Side-chain substitutions in a minibinder against a Chitinophaga viral A-type inclusion protein

The target, a viral A-type inclusion protein from Chitinophaga or possibly one domain of it, has the sequence: MYKNIFRMLPVAALIALAACQGGAPAGNTAAIADSLKVDSLSADVMNIHDEAMAKMMVIRRLKTRMAEISDSLGHDTKVSNPYIAAEFRLDSANRAMENWMQGYDMHLENKTTAEKKAYLESEKKKIEEVKTFMLETIDQAKKLLKEE

The starting minibinder, of 94 residues, has the sequence: MFKKLYSELDEFVSDLTDKFKLESTSKRKNIYFFFLVDKNMNVLLYLFLEVLKKGKFKLEADDGEAAEKLTDEIRKQIVKKAKELAKKYVKEIQ

The predicted pose of the binder on its target:
Amino acid sequence: MYKNIFRMLPVAALIALAACQGGAPAGNTAAIADSLKVDSLSADVMNIHDEAMAKMMVIRRLKTRMAEISDSLGHDTKVSNPYIAAEFRLDSANRAMENWMQGYDMHLENKTTAEKKAYLESEKKKIEEVKTFMLETIDQAKKLLKEE
Amino acid sequence: MFKKLYSELDEFVSDLTDKFKLESTSKRKNIYFFFLVDKNMNVLLYLFLEVLKKGKFKLEADDGEAAEKLTDEIRKQIVKKAKELAKKYVKEIQ
């Protein structure tokens, strides 16, 4: 009983959806797909950025800890060198994120969809590399502290 | 002095090899660290420079965790150049 009413409603909805989608030339369908890809890439970039930014407090704490240790050991460079280098690497990881944020174009004004897609693919790769560098630097710093 | 010394040492390293980079930091006015690193920021060579009174300095070189990637020839040339540049620029500070 209600199945027949449900089937009639979907047919009407499908005709309306088909009319909207079927009214577009093949070029418009490709343009819609490219626009969805741009949106997906933009979301990916920001998600990777946000995940990496969650690690900035850990980097800051580890950097401070390395500075405390190296200052305490400052008379013997052989003993203090690994901690000074770790502080430098942690600072480099922080700068890599800062530099990426300064260069990232949120607006992409006057760009075609193809240009936006290429830009976002490139930036996604860059922010993935920044995140990897941050995580590897954190892991290296944690290993150094356990071996102390 | 630190900026000029680093710039000239970095140029020397860059002319000598394209595999490694020279990075630097300073903890105090008279204490400078240089790190010869690979692309993954593993340290091949630590250089420590302490500027002392009367135009004197202390330069120390220590092997990093990736030191096996650095030939003795390249290591010696970098250390020698660092000493030369320290002599040159420490006088300008005093």
């Amino acid at each position: 009983m209600y199945k027949n009413i449900f089937r009639m409603l979907p047919v009407a909805a499908l005709i309306a959806l088909a009319a909207c989608q079927g009214g577009a030339p093949a070029g418009n369908t490709a343009a819609i797909a490219d626009s969805l890809k741009v949106d997906s890439l933009s979301a990916d970039v920001m998600n990777i950025h946000d995940e990496a930014m969650a690690k900035m407090m850990v980097i800051r704490r580890l950097k401070t800890r390395m500075a405390e240790i190296s200052d305490s050991l400052g008379h013997d460079t052989k003993v203090s060198n690994p901690y000074i280098a770790a502080e430098f690497r942690l600072d480099s990881a922080n700068r890599a994120m800062e530099n990426w944020m300064q260069g990232y174009d949120m607006h992409l004004e006057n760009k075609t969809t193809a240009e936006k897609k290429a830009y976002l693919e490139s930036e996604k790769k860059k922010i993935e590399e920044v995140k990897t560098f941050m995580l590897e630097t954190i892991d290296q710093a944690k290993k150094l502290l356990k071996e102390e | 002095m630190f900026k000029k010394l680093y710039s000239e040492l970095d140029e020397f390293v860059s002319d000598l090899t394209d595999k490694f980079k020279l990075e630097s930091t300073s903890k105090r006015k008279n204490i400078y660290f240089f790190f010869l690193v690979d692309k993954n920021m593993n340290v091949l060579l630590y250089l420590f420079l302490e500027v002392l009174k009367k135009g004197k300095f202390k330069l120390e070189a220590d092997d990093g965790e990736a030191a096996e990637k650095l030939t003795d020839e390249i290591r010696k040339q970098i250390v020698k150049k660092a000493k030369e540049l320290a002599k040159k620029y420490v006088k300008e500070i005093q």

The site is a largely helical surface of the target, running from Lys63 to Arg95, with His75 in a loop and Phe133 and Gln140 nearby. All structures and binding effects described here come from computation, not experiment. Every substitution is made in the binder, and each design is compared with the incumbent, the best design so far.

The starting binder has no reliable pose on the target, so its residues have no assignable contacts. The first design, p.Asp62Trp, puts a large aromatic ring on the fourth strand. It is predicted to be neutral, the pose remains uncertain, and it is not kept.

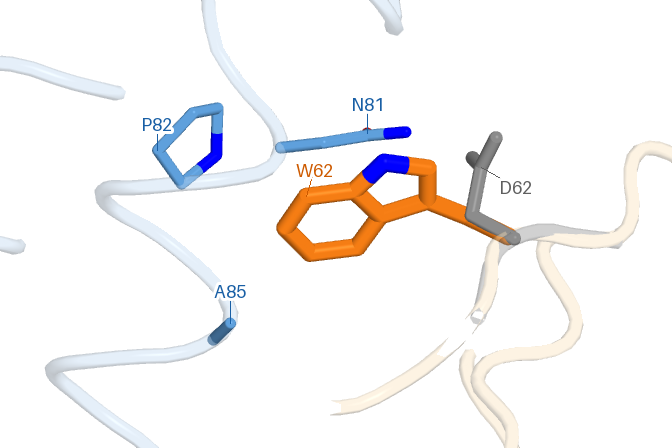
p.Asp62Trp near target Asn81, Pro82 and Ala85, with the old binder laid onto the new pose (old side chain gray, new orange, target residues blue). These views use one predicted model apiece and draw its polar contacts as dashes; the discussion ignores those that don't recur across predictions.

The substitution p.Lys27Glu reverses a charge in a binder loop. The predicted effect is negative. With neither version confidently placed, no contact accounts for the loss.

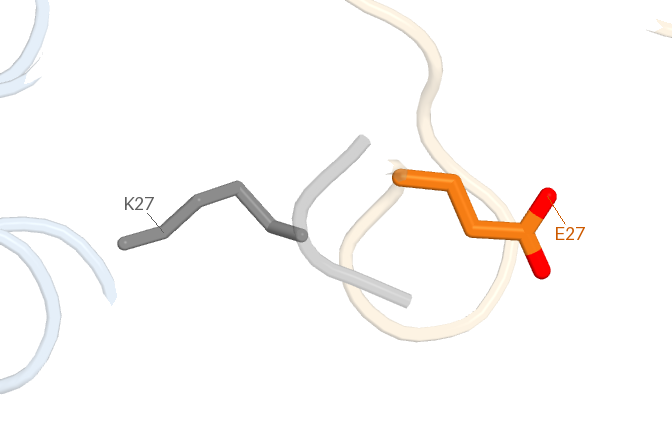
p.Lys27Glu, with the old binder laid onto the new pose and no target residue close enough to draw.

On the first strand, p.Glu23Ile exchanges an acid for a branched hydrophobic side chain. This design scores below the incumbent and also lacks a dependable pose.

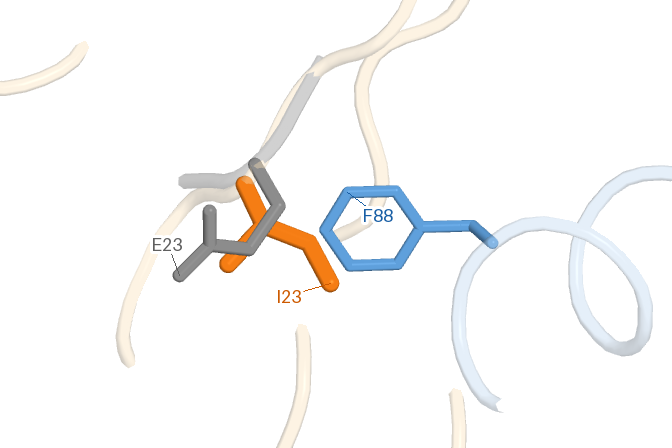
p.Glu23Ile beside target Phe88.

Next, p.Phe48Tyr adds a hydroxyl to a ring on the third strand. No appreciable change is predicted, the placement stays unresolved, and phenylalanine remains.

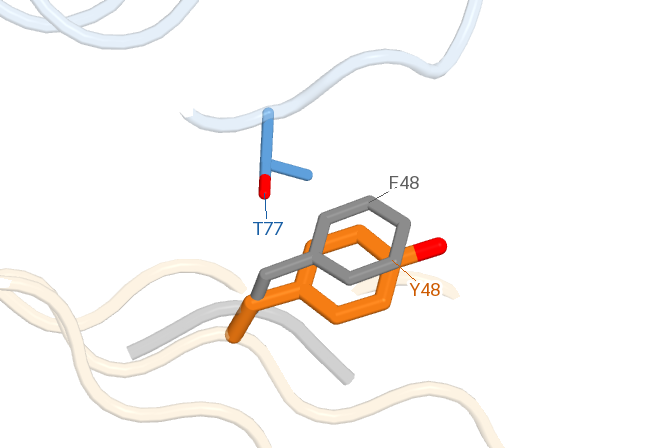
p.Phe48Tyr beside target Thr77.

The loop substitution p.Asn42Asp turns an amide into an acid of similar size. It scores level with the incumbent, still without a credible pose, and is set aside.

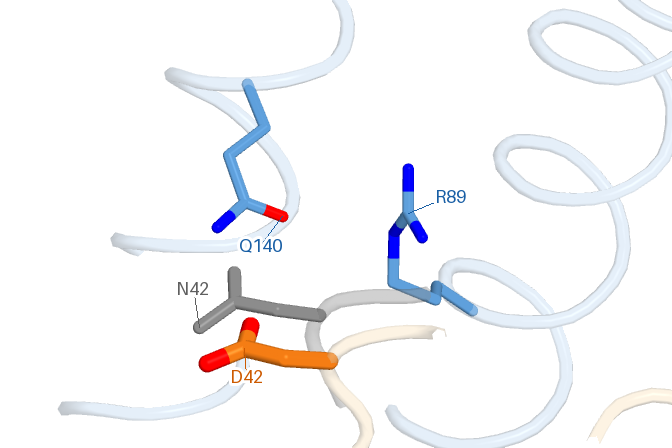
p.Asn42Asp near target Arg89 and Gln140.

At the amino terminus, p.Met1Ser replaces a long hydrophobic side chain with a small polar one. The result is a predicted gain, and this design becomes the incumbent. The binder now has a defined pose, although Ser1 makes no consistent contact with the target, so the contacts do not explain the benefit.

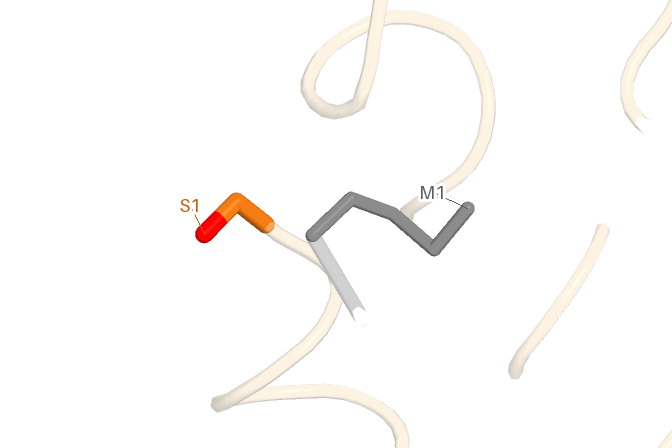
p.Met1Ser, with no target residue close enough to draw.

The following design is p.Glu23Asn + p.Asp62Phe. In the incumbent, Glu23 rests against target Phe88, while Asp62 lies against target Lys78, forms a salt bridge with it and hydrogen-bonds to target Asn81. The pair is predicted to be deleterious, and the pose becomes uncertain. Phenylalanine cannot make those polar bonds, and asparagine has less reach than glutamate, so either substitution could be responsible.

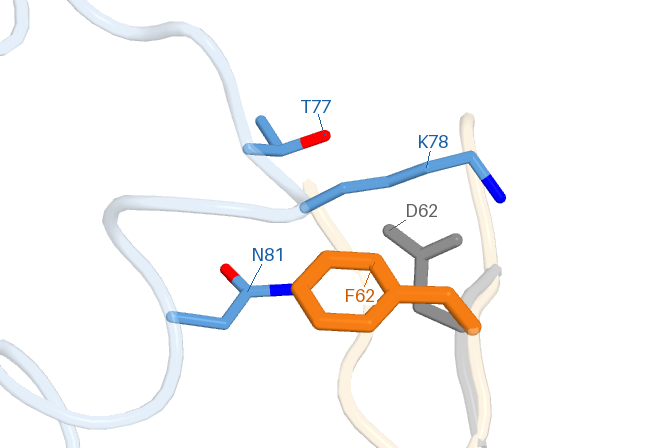
p.Asp62Phe near target Thr77, Lys78 and Asn81, with the variant laid onto the earlier design's pose.

In p.Met41Gly + p.Tyr46Val, two large side chains shrink. Met41, in a binder loop, contacts target Phe88, Arg89 and Phe133, and Tyr46, on the third strand, covers target Asn81 and Ala85. The combination is predicted to weaken binding, and no reliable pose remains. Lost packing is a plausible cause, although this design cannot apportion it between the two positions.

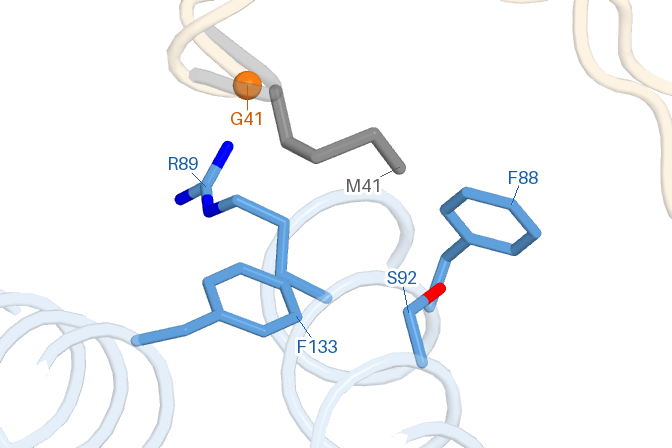
p.Met41Gly near target Phe88, Arg89, Ser92 and Phe133, with the variant laid onto the earlier design's pose.

The design p.Phe33Tyr + p.Tyr46Val again removes the ring over target Asn81 and Ala85, and also alters Phe33, which lies on the second strand against target Ile84. Its predicted effect is positive, and both substitutions are carried forward. Tyr33 keeps Ile84, adds packing against target His75 and hydrogen-bonds to that residue's backbone, whereas Val46 only grazes Asn81. Elsewhere, binder Val37 and Val43 gain contact with target Phe88, and binder Phe48 with His75. Binder Lys27 loses a salt bridge to target Asp71, and Met41 leaves target Arg89. The interface seems to resettle, and neither substitution can be credited alone. Since valine is tolerated here, suspicion for the preceding loss falls more on Gly41.

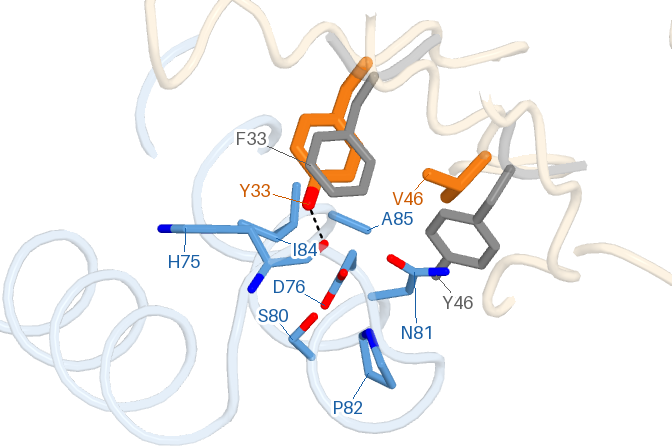
p.Phe33Tyr + p.Tyr46Val with target residues including His75, Asn81, Ile84 and Ala85.

With p.Glu23Lys, the charge of the side chain lying against target Phe88 is reversed. The predicted effect is negligible, and glutamate stays. Lysine maintains the same contact, which suggests that the sign of the charge matters little and that the methylene groups of either residue can meet the ring.

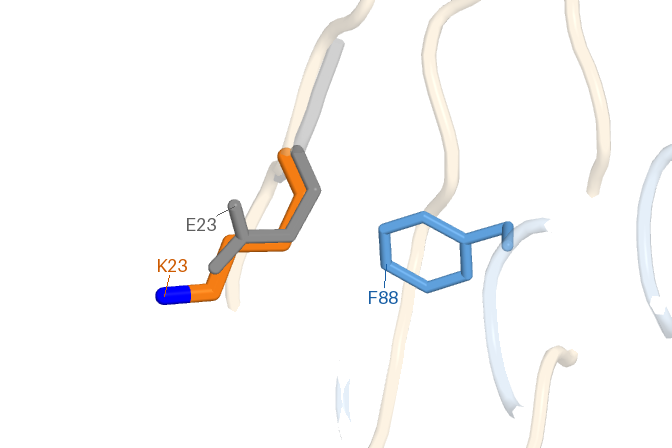
p.Glu23Lys beside target Phe88.

The substitution p.Asp62Gln lengthens and neutralizes a residue that now touches target Lys78 and Asn81 and hydrogen-bonds to the latter. A large gain is predicted, making this the new incumbent. Gln62 packs against target Thr77, Lys78 and Asn81, and its hydrogen bond goes to Thr77. Binder Asp63 acquires a backbone hydrogen bond to Asn81, and binder Phe48 gains contact with Asn81, while both Phe48 and Lys27 lose target His75. A longer, flexible amide probably suits this polar patch by combining reach with hydrogen bonding, in a way that the aromatic rings tried earlier could not.

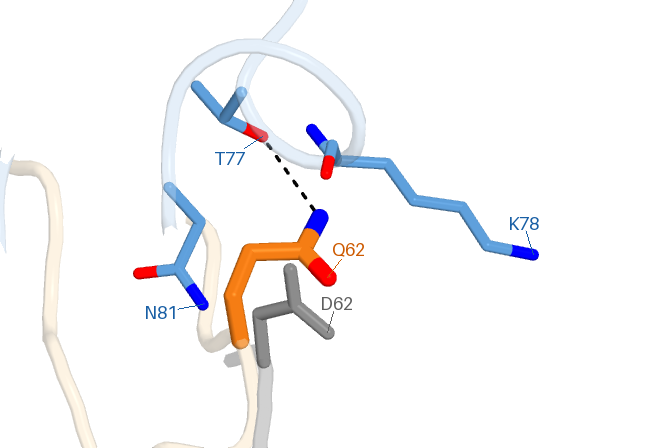
p.Asp62Gln with target Thr77, Lys78 and Asn81.

The substitution p.Phe48Tyr is then revisited, with Phe48 now lying against target Thr77, Asn81 and Ile84. It is predicted to be beneficial and is retained. Tyr48 preserves all of that packing and adds a hydrogen bond to Asn81, although binder Glu60 loses packing against Thr77. The same substitution was neutral in the starting binder, perhaps because a hydroxyl helps only once the ring is held near a partner.

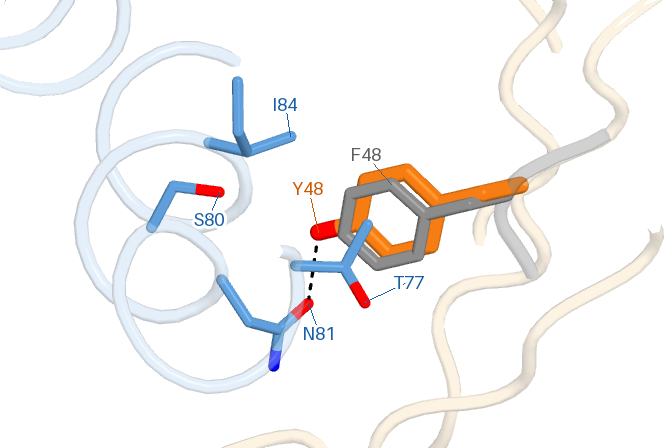
p.Phe48Tyr with target Thr77, Ser80, Asn81 and Ile84.

In p.Glu23Leu, the glutamate against target Phe88 gives way to a purely hydrophobic residue. The design scores far below the incumbent and cannot be placed with confidence. Leucine might seem a natural partner for an aromatic ring, but alongside the isoleucine and lysine results, this suggests that the position needs a long side chain with a charged, solvent-compatible tip.

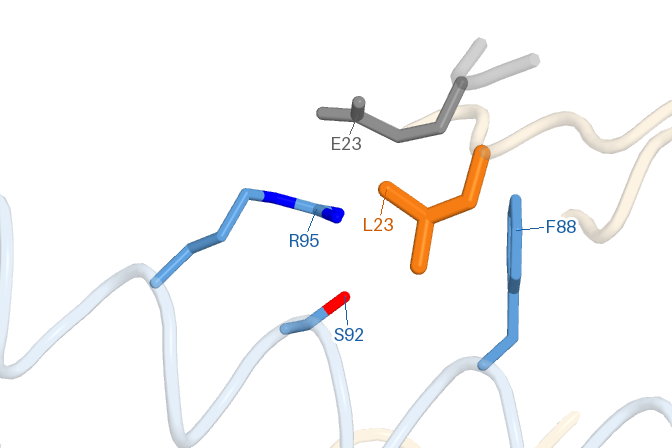
p.Glu23Leu near target Phe88, Ser92 and Arg95.

The design p.Glu23Phe + p.Met41Gly changes two neighbours of target Phe88, of which Met41 also touches target Phe133. The predicted loss is large, and the pose is again unreliable. Both substitutions resemble earlier unfavorable ones, a hydrophobic residue at 23 and no side chain at 41, but their effects cannot be separated.

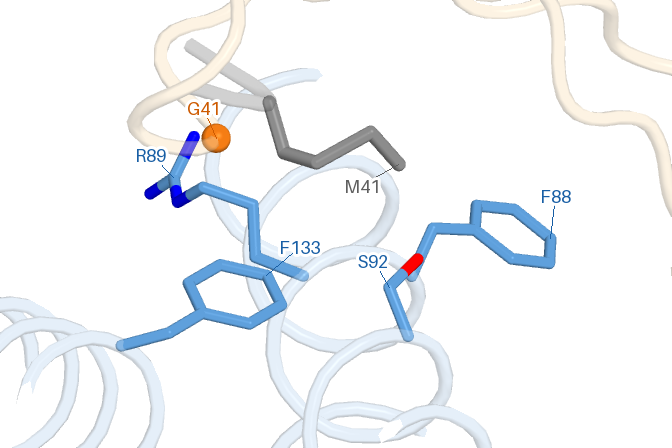
p.Met41Gly near target Phe88, Arg89, Ser92 and Phe133.

The substitution p.Val43Ala trims a loop residue that sits against target Ala85, Phe88 and Arg89. It is predicted to weaken binding greatly, leaving no dependable pose. Valine probably fills the space among these residues, which the lone methyl group of alanine cannot do.

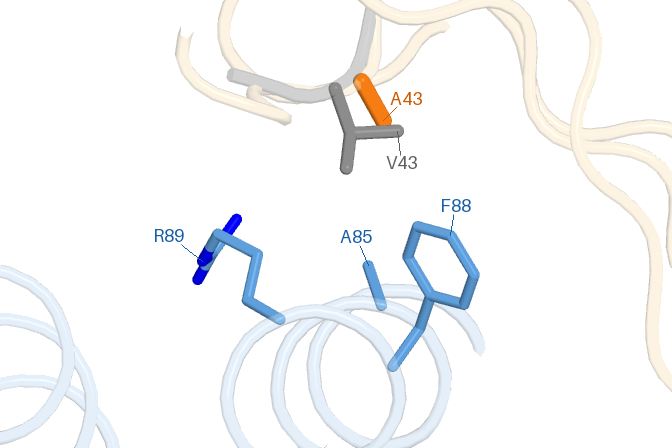
p.Val43Ala with target Ala85, Phe88 and Arg89.

In the same loop, p.Asn40Lys places a positive charge where asparagine only brushes target Phe133. It is predicted to be neutral and is not adopted. The lysine contact is equally marginal, consistent with a position at the rim of the interface.

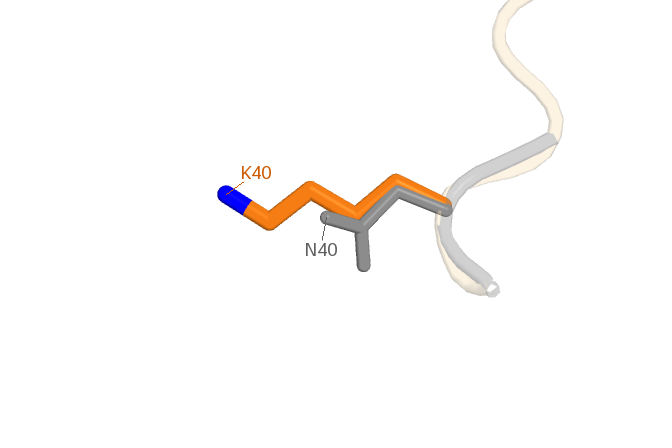
p.Asn40Lys, with no target residue close enough to draw.

The best design is therefore p.Met1Ser + p.Phe33Tyr + p.Tyr46Val + p.Phe48Tyr + p.Asp62Gln. It scores far above the starting binder and has a confidently predicted interface. Its sequence is: SFKKLYSELDEFVSDLTDKFKLESTSKRKNIYYFFLVDKNMNVLLVLYLEVLKKGKFKLEAQDGEAAEKLTDEIRKQIVKKAKELAKKYVKEIQ

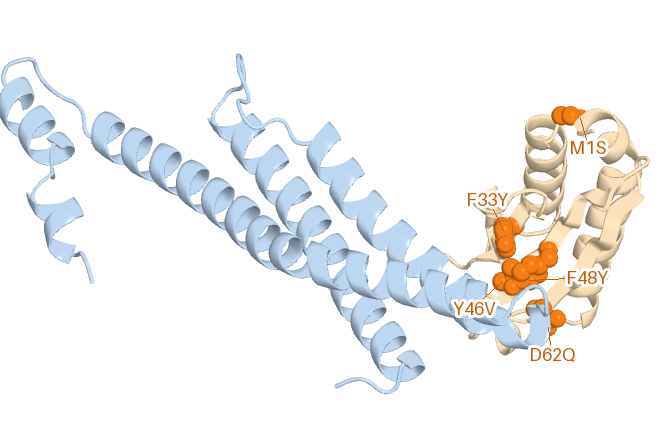
The final complex, with the target pale blue, the binder pale orange and the side chains that differ from the start as orange spheres.

The predictions favor a binder that covers the target's hydrophobic patch at Ile84, Ala85, Phe88 and Phe133. Binder Tyr33, Phe35, Val37, Met41 and Val43 supply this cover with aromatic and aliphatic side chains, the evidence being most direct for Val43. Beside it, target Thr77 and Asn81 are best served by residues that both pack and hydrogen-bond, as Gln62 and Tyr48 do, supported by Glu60 and the Asp63 backbone. Complementary charges complete the modelled interface: binder Lys27 pairs with target Glu87 and Asp91 despite the nearby positive Lys63 of the target, binder Arg28 with target Asp71 and Glu87, and binder Glu65 with target Arg89. Position 23 favors a long charged side chain of either sign against Phe88. The changes to avoid are a hydrophobic residue at 23, an acid at 27, a smaller side chain at 43 and, less certainly, glycine at 41.